Student: An arginine juts from a helix on the target, the DNA repair protein methylated-DNA--protein-cysteine methyltransferase, near loops bearing serines and threonines. A 63-residue minibinder is modelled against this site.

The target sequence is: MHEALLLLKKIPKGKVTTYGILAGICKTSPRAVGRIMKTNPYPEDYPCYKIVTSSGKVGNYSGKGGIKRKVYLIRKDGVPVIAGVIDKRNFYRFIK

The starting binder is: GPPIEYESEDVRIFLKTAAEYYLEKVKNGLSYEDLRNILKAKGMDEEEIEALIEAVKRKLAAQ

A model of the two together, with the target as the first chain:
Amino acid sequence: MHEALLLLKKIPKGKVTTYGILAGICKTSPRAVGRIMKTNPYPEDYPCYKIVTSSGKVGNYSGKGGIKRKVYLIRKDGVPVIAGVIDKRNFYRFIK
Amino acid sequence: GPPIEYESEDVRIFLKTAAEYYLEKVKNGLSYEDLRNILKAKGMDEEEIEALIEAVKRKLAAQ
């Protein structure tokens, strides 16, 4: 199981993270993180819907329902999404 | 066009954080050949590996 997927479970309710932050923590690239999220075999257990771009754009979602489903899941978790964008105050950085 | 899964700012954030981490390893004796092998094992492709190594070299030269 890839480290990046395990870290998704550590993101608190009401927060999301970014490809750049997660890549930095895992000491790998955003492109590699994207591949890991696309091939996530257990999206119910490892919430890859919580990864957005550094500008807060929701972006693509490889799970069923695409971007629309991703926005729904993010909002259900208590994160505001306005015109497809999430405010940086909701970014989780995995540091103090 | 390419998939919009990440942005250039994601790359900048990654390079900033990862280059600092690997700069310290290089300063403490990690060779660029060993760094390349580590990055391959982390799932990075050759283009990304070269970009990170260049970022580390640039930071080292600025000291």

How are edits to it judged?

Tutor: Each candidate is compared with the working design, the best one so far. Every structure and outcome here is computed, and none is measured.

Student: Binder M44, in the loop between the second and third helices, rests against target T28 and S29. Would M44→S make the binder better?

Tutor: Probably not; it looks about the same, so the edit is left out. Serine hydrogen-bonds to target T28 and the backbone of S29, while binder E48 loses its salt bridge to that arginine, R31. The gains may simply offset the losses.

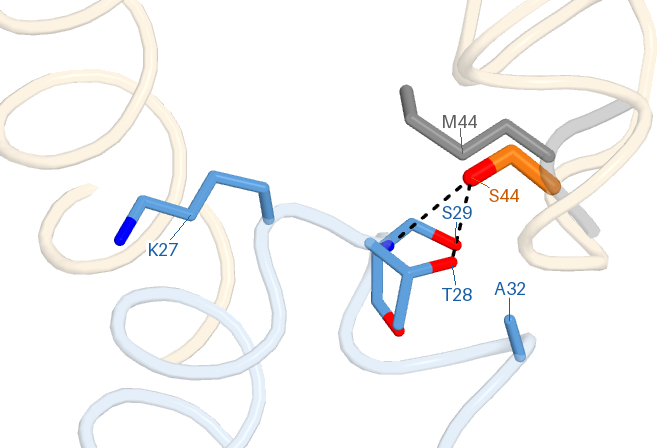
M44→S beside target K27, T28, S29 and A32, with the old side chain gray, the new one orange and target residues blue. The close-ups each come from a single predicted structure, whose polar contacts are dashed; the description keeps to bonds found in a majority of the models.

Student: How does M44→L, at that same contact with target T28 and S29, alter recognition?

Tutor: Predicted recognition improves greatly, and this becomes the working design. Leucine lies against target T28. The backbone of binder G43 switches its hydrogen bond from target R35 to R31, and binder Y6 loses its own to R31. Leucine is hydrophobic like methionine but less flexible, so it may settle the loop better.

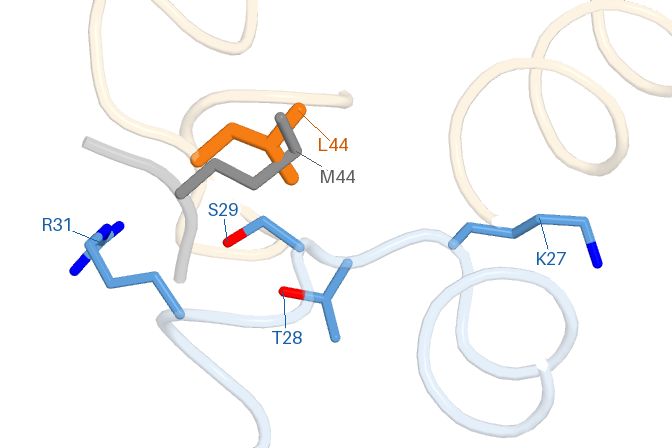
M44→L beside target K27, T28, S29 and R31.

Student: Binder P2, in the opening loop, has no lasting contact with the target. After P2→D, does the binder attach better?

Tutor: No, it is predicted to attach less well, so proline stays. Aspartate finds no steady partner either, although binder L44 now also touches target S29. The contacts don't explain the decline.

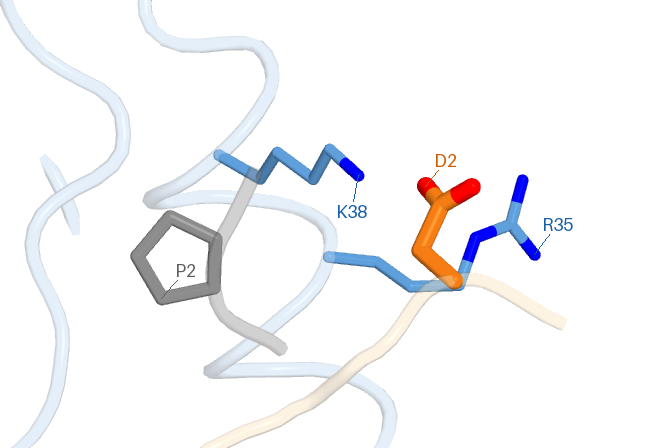
P2→D with target R35 and K38, the old binder superposed on the new pose.

Student: Further along that loop, binder Y6 nestles against target Y19, P30 and R31. What is the expected outcome of Y6→E?

Tutor: Probably much diminished binding, so tyrosine remains. This candidate has no reliable placement on the target. A likely reason is that glutamate cannot supply the broad surface that an aromatic ring offers those residues.

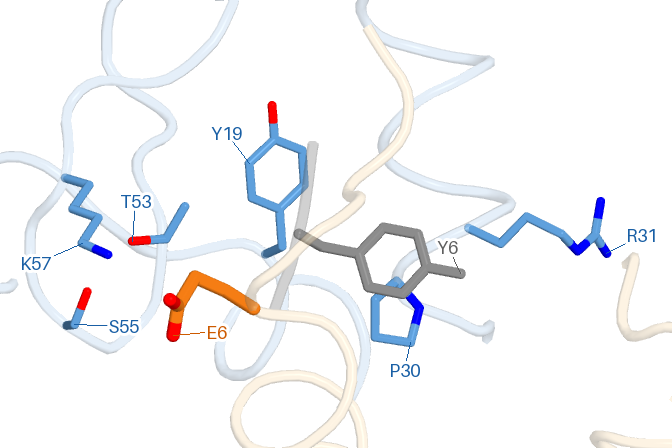
Y6→E with target Y19, P30, R31, T53, S55 and K57, the variant superposed on the earlier design's pose.

Student: Does Y6→W, replacing the same ring beside target Y19, P30 and R31, weaken or strengthen binding?

Tutor: It weakens predicted binding and is not kept. The binder shifts, leaving tryptophan touching only target R31, while binder I4 moves against Y19, P30 and R31. Binder E5 loses its backbone hydrogen bond to target Y19, and binder E7 loses hold of target T53. The larger ring probably fits poorly where tyrosine sits.

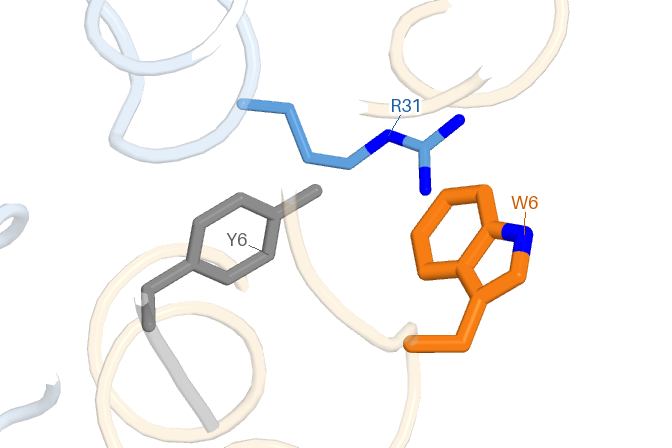
Y6→W with target R31, the old binder superposed on the new pose.

Student: Binder E7, also in the loop, hydrogen-bonds to target T53 and S55 and forms a salt bridge with K57. Would E7→K make the binder better?

Tutor: Probably not; it looks far worse, and glutamate stays. No trustworthy bound arrangement emerges. Lysine cannot accept hydrogen bonds as glutamate does, and its positive charge may also be repelled by target K57.

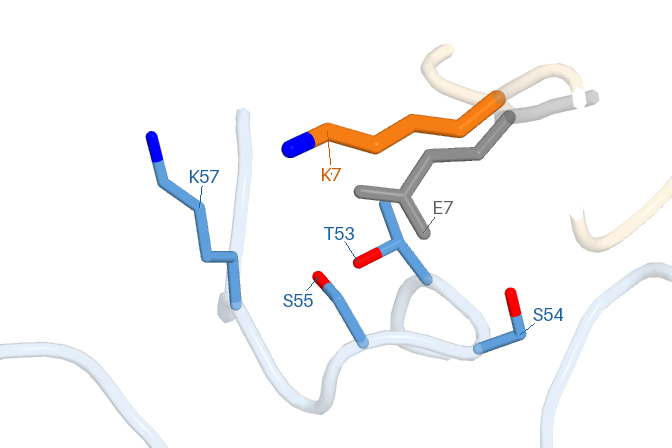
E7→K beside target T53, S54, S55 and K57.

Student: On the binder's first helix, T17 lies against target G24. How does T17→I alter recognition?

Tutor: Modelled recognition improves, so the working design now carries M44→L/T17→I. Isoleucine still covers target G24, and binder I13 gains contact with target I21, though binder E5 loses its backbone hydrogen bond to target Y19. Glycine leaves the target helix's surface open, and a larger, nonpolar side chain plausibly covers it better.

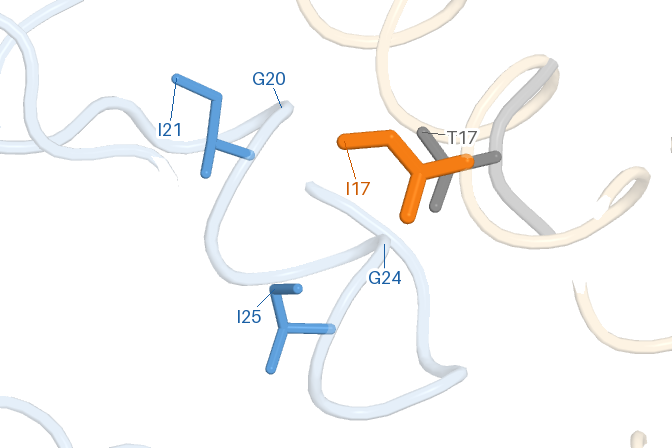
T17→I beside target G20, I21, G24 and I25.

Student: G1, at the binder's tip, makes no steady target contact. Does the binder attach better after G1→Q?

Tutor: No, it is expected to attach about as before, and glycine stays. Glutamine also finds no lasting partner, probably because this end lies too far from the target.

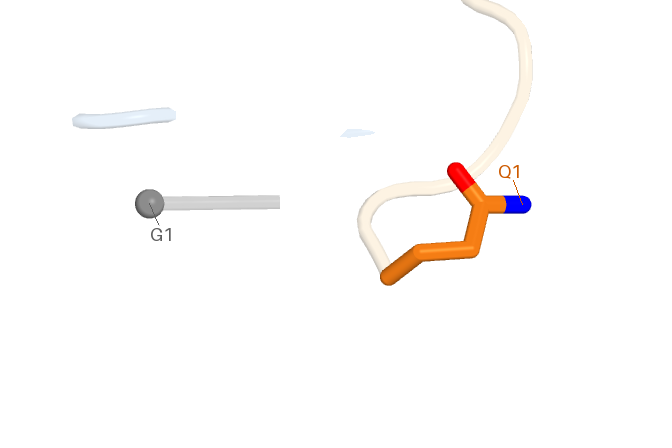
G1→Q, the old binder superposed on the new pose, with no target residue near enough to draw.

Student: With I17 now in the binder, its Y6 still touches target Y19, P30 and R31. What is the expected outcome of Y6→E in this setting?

Tutor: Probably greatly diminished binding, so the working design is unchanged. Here glutamate turns to target T53 and S55, hydrogen-bonding to S55 and pairing with K57. Binder E7 gives up target T53 and the S55 backbone and pairs with R31, while binder G43 gains a backbone hydrogen bond to target R35. The new polar contacts apparently cannot repay a lost ring and a displaced neighbour.

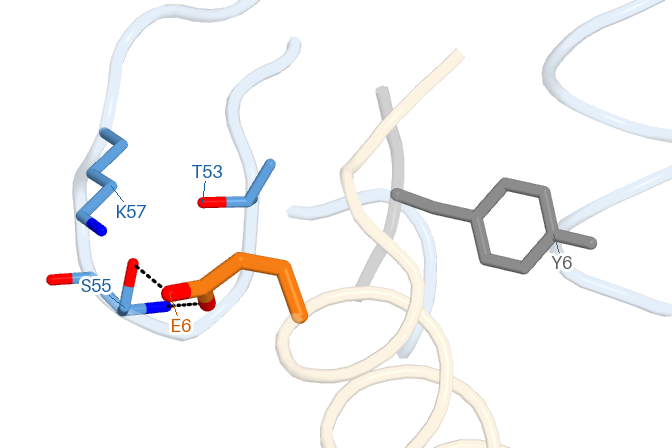
Y6→E with target T53, S55 and K57, the old binder superposed on the new pose.

Student: In the working design, E7 hydrogen-bonds to target T53 and to both the side chain and backbone of S55. Does E7→P weaken or strengthen binding?

Tutor: It sharply weakens predicted binding and is dropped. Proline keeps no regular contact with the target, and binder G43 loses its backbone hydrogen bond to target R31. Both proline and lysine lack glutamate's hydrogen-bond acceptors, which suggests that these are what the target's loop needs.

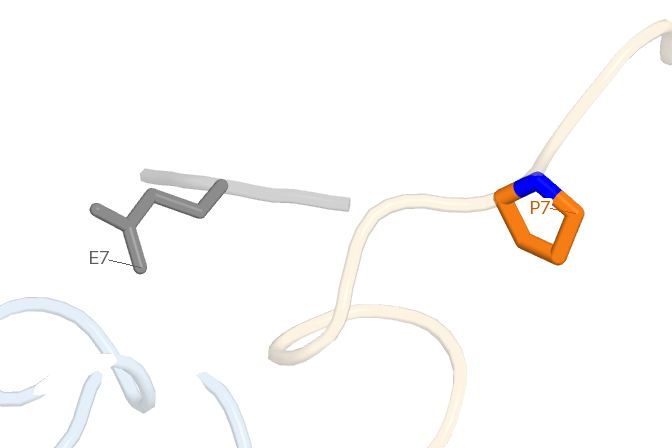
E7→P, the old binder superposed on the new pose, with no target residue close enough to show.

Student: Binder D10, in the first helix, hydrogen-bonds to the backbones of target Y19, G20 and S54 and to the S54 side chain, and also touches P30 and T53. Would D10→N make the binder better?

Tutor: Probably not; it looks far worse, so aspartate stays. The candidate cannot be placed with confidence. Target Y19 and G20 begin a helix, where exposed backbone NH groups favor a negative charge. Asparagine is nearly the same size, but it is neutral and swaps an acceptor for a donor, which probably breaks this network.

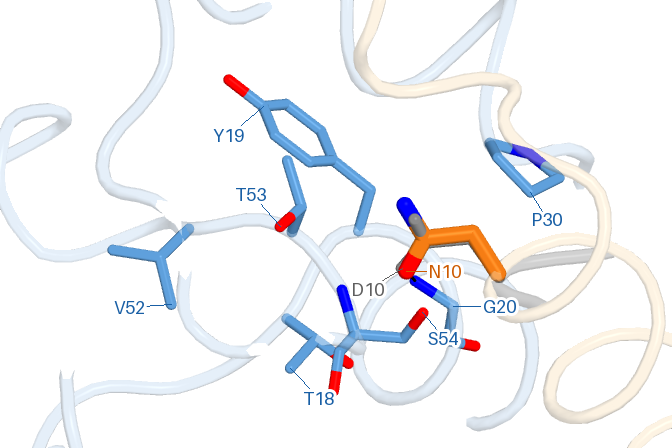
D10→N amid target T18, Y19, G20, P30, V52, T53 and S54.

Student: Binder I4, in the opening loop, has no persistent target contact. How does I4→M alter recognition?

Tutor: Predicted recognition is essentially unchanged, and isoleucine remains. Methionine gains no steady contact, and binder D45 stops resting against target R31, seemingly at little cost.

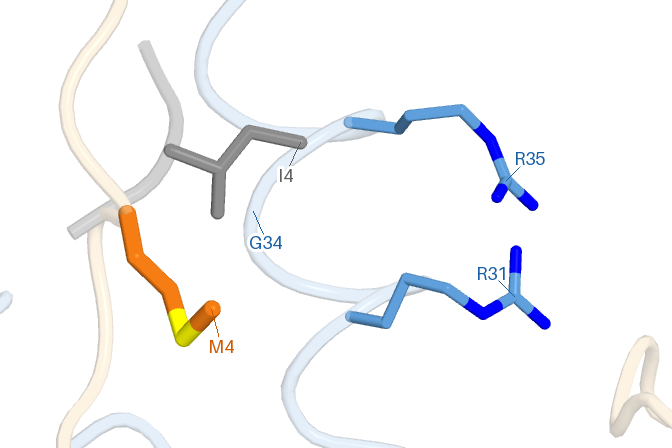
I4→M near target R31, G34 and R35.

Student: At that same unengaged position, does the binder attach better after I4→P?

Tutor: No, about as before in the prediction, so this is left out too. Proline also stays clear of the target. The position probably tolerates both flexible and rigid residues because the interface depends little on it.

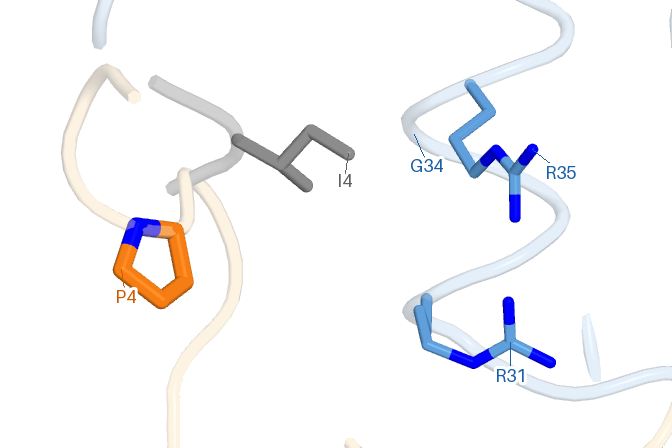
I4→P near target R31, G34 and R35.

Student: What is the expected outcome of D10→L, replacing the binder aspartate that hydrogen-bonds to target Y19, G20 and S54?

Tutor: Probably severely diminished binding, and the edit is set aside. No dependable complex is predicted. Leucine's side chain cannot hydrogen-bond, so it would cover polar groups without satisfying them. Together with asparagine, it points to a need for the carboxylate itself.

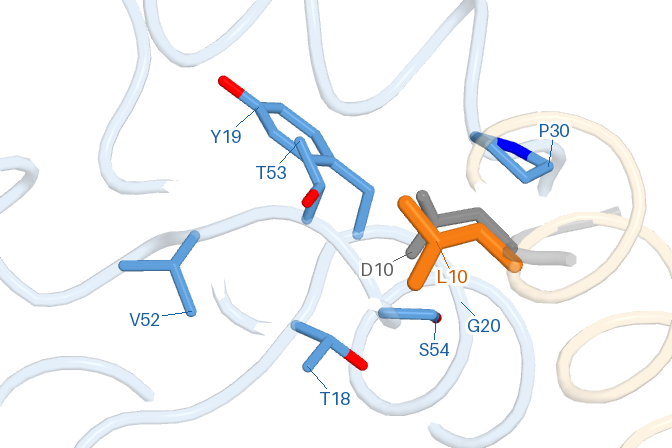
D10→L with target T18, Y19, G20, P30, V52, T53 and S54, the variant superposed on the earlier design's pose.

Student: Binder D45, in the loop after the second helix, touches target R31 and forms a salt bridge with it. Does D45→Y weaken or strengthen binding?

Tutor: Neither; computed binding is about steady, and aspartate stays. Tyrosine lies against target R31 without the salt bridge, and binder K42 loses its backbone hydrogen bond to target T28. The ring's contact may compensate, or the bridge may be dispensable because binder E48 also pairs with that arginine.

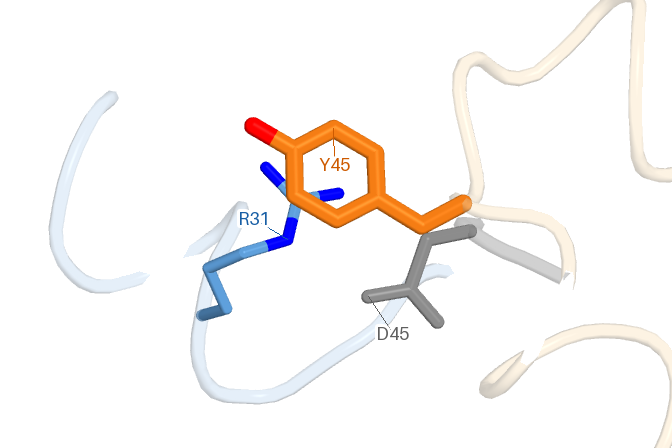
D45→Y beside target R31.

Student: Binder E9, early in the first helix, leans on target S54. Would E9→A make the binder better?

Tutor: Probably not; it looks much the same and is not carried forward. Alanine only grazes target S54, suggesting that this contact contributes little, unlike those of its neighbour, binder D10.

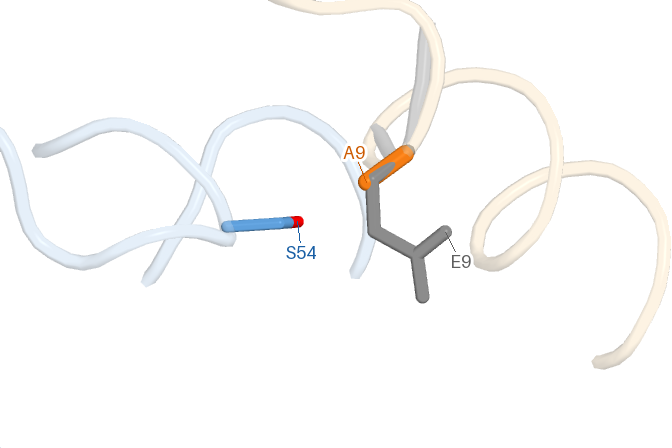
E9→A beside target S54.

Student: Later in that helix, binder Y21 rests against target K27. How does Y21→F alter recognition?

Tutor: Modelled recognition is about the same, so tyrosine stays. Phenylalanine keeps the contact with target K27, which implies that the hydroxyl adds little.

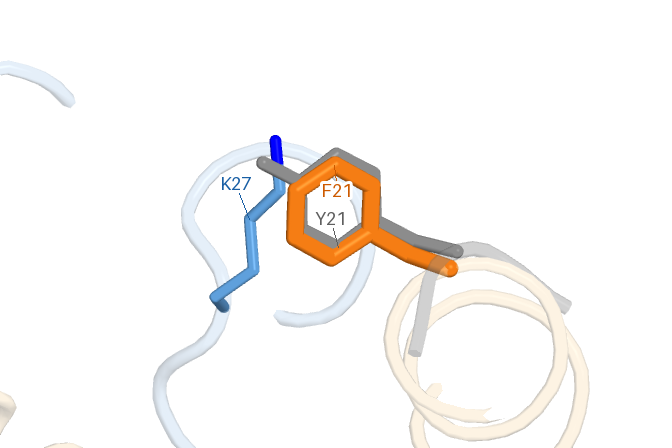
Y21→F beside target K27.

Student: Does the binder attach better after Y21→W, which enlarges the ring beside target K27?

Tutor: No, it is predicted to attach much as before, and the working design stands. Tryptophan also lies against target K27. Any of these rings seems able to cover the lysine's hydrocarbon stretch, with no reward for extra size.

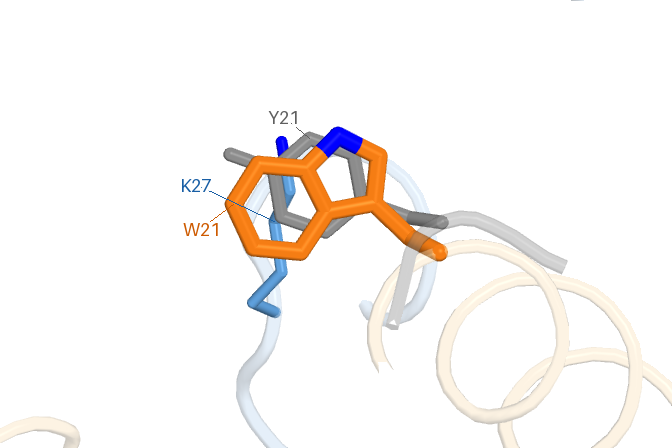
Y21→W beside target K27.

Student: Binder A18, also in the first helix, has no steady contact with the target. What is the expected outcome of A18→H?

Tutor: Probably far weaker binding, so alanine remains. The candidate has no convincing position on the target, so contacts cannot settle the cause. Histidine may crowd the interface or disturb the packing of the binder's own helices.

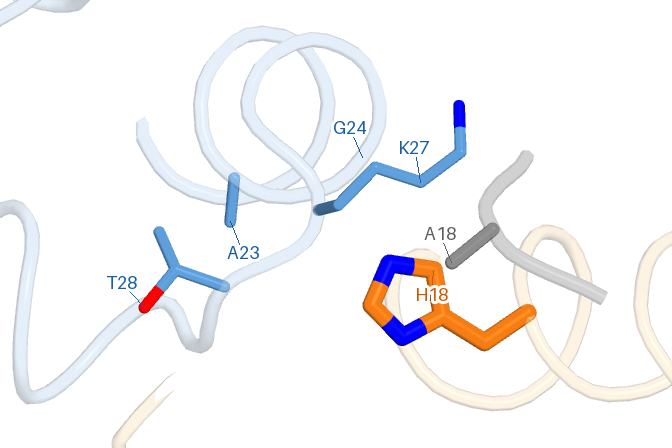
A18→H near target A23, G24, K27 and T28.

Student: Which design comes out best overall?

Tutor: The one carrying M44→L/T17→I. It is predicted to be far better than the start, and its interface is modelled with confidence.

Its sequence is: GPPIEYESEDVRIFLKIAAEYYLEKVKNGLSYEDLRNILKAKGLDEEEIEALIEAVKRKLAAQ

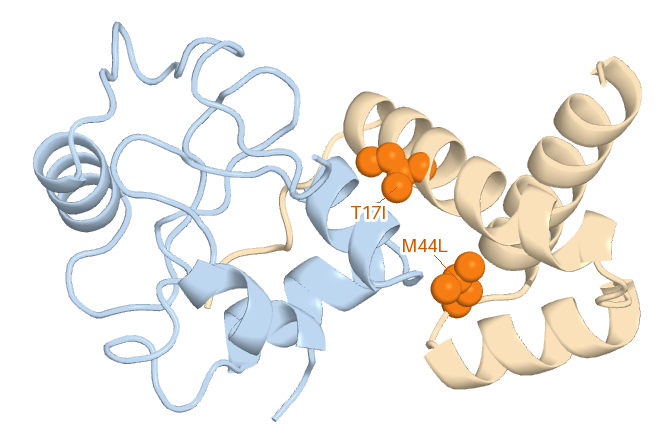
The whole final complex, with the target pale blue, the binder pale orange and the side chains from M44→L/T17→I as orange spheres.

Student: What does this target want from a binder?

Tutor: The predictions favor two acidic anchors on the binder: D10 for the backbone of target Y19 and G20 and for S54, and E7 for target T53 and S55. Beside them, they favor tyrosine at binder position 6, spanning target Y19, P30 and R31. Branched hydrophobic side chains do best at binder positions 44 and 17, with leucine against target T28 and isoleucine over target G24. Binder F14 covers target G20, A23 and T28 through P30, and binder E48 engages target S29 and R31, though no candidate tests either.

There appears to be latitude at binder positions 1, 4, 9 and 45, and among aromatic rings at 21. The predictions argue against removing either anchor's carboxylate, replacing binder Y6 with an acid or a larger ring, putting aspartate at binder position 2, or giving binder position 18 the bulk of histidine.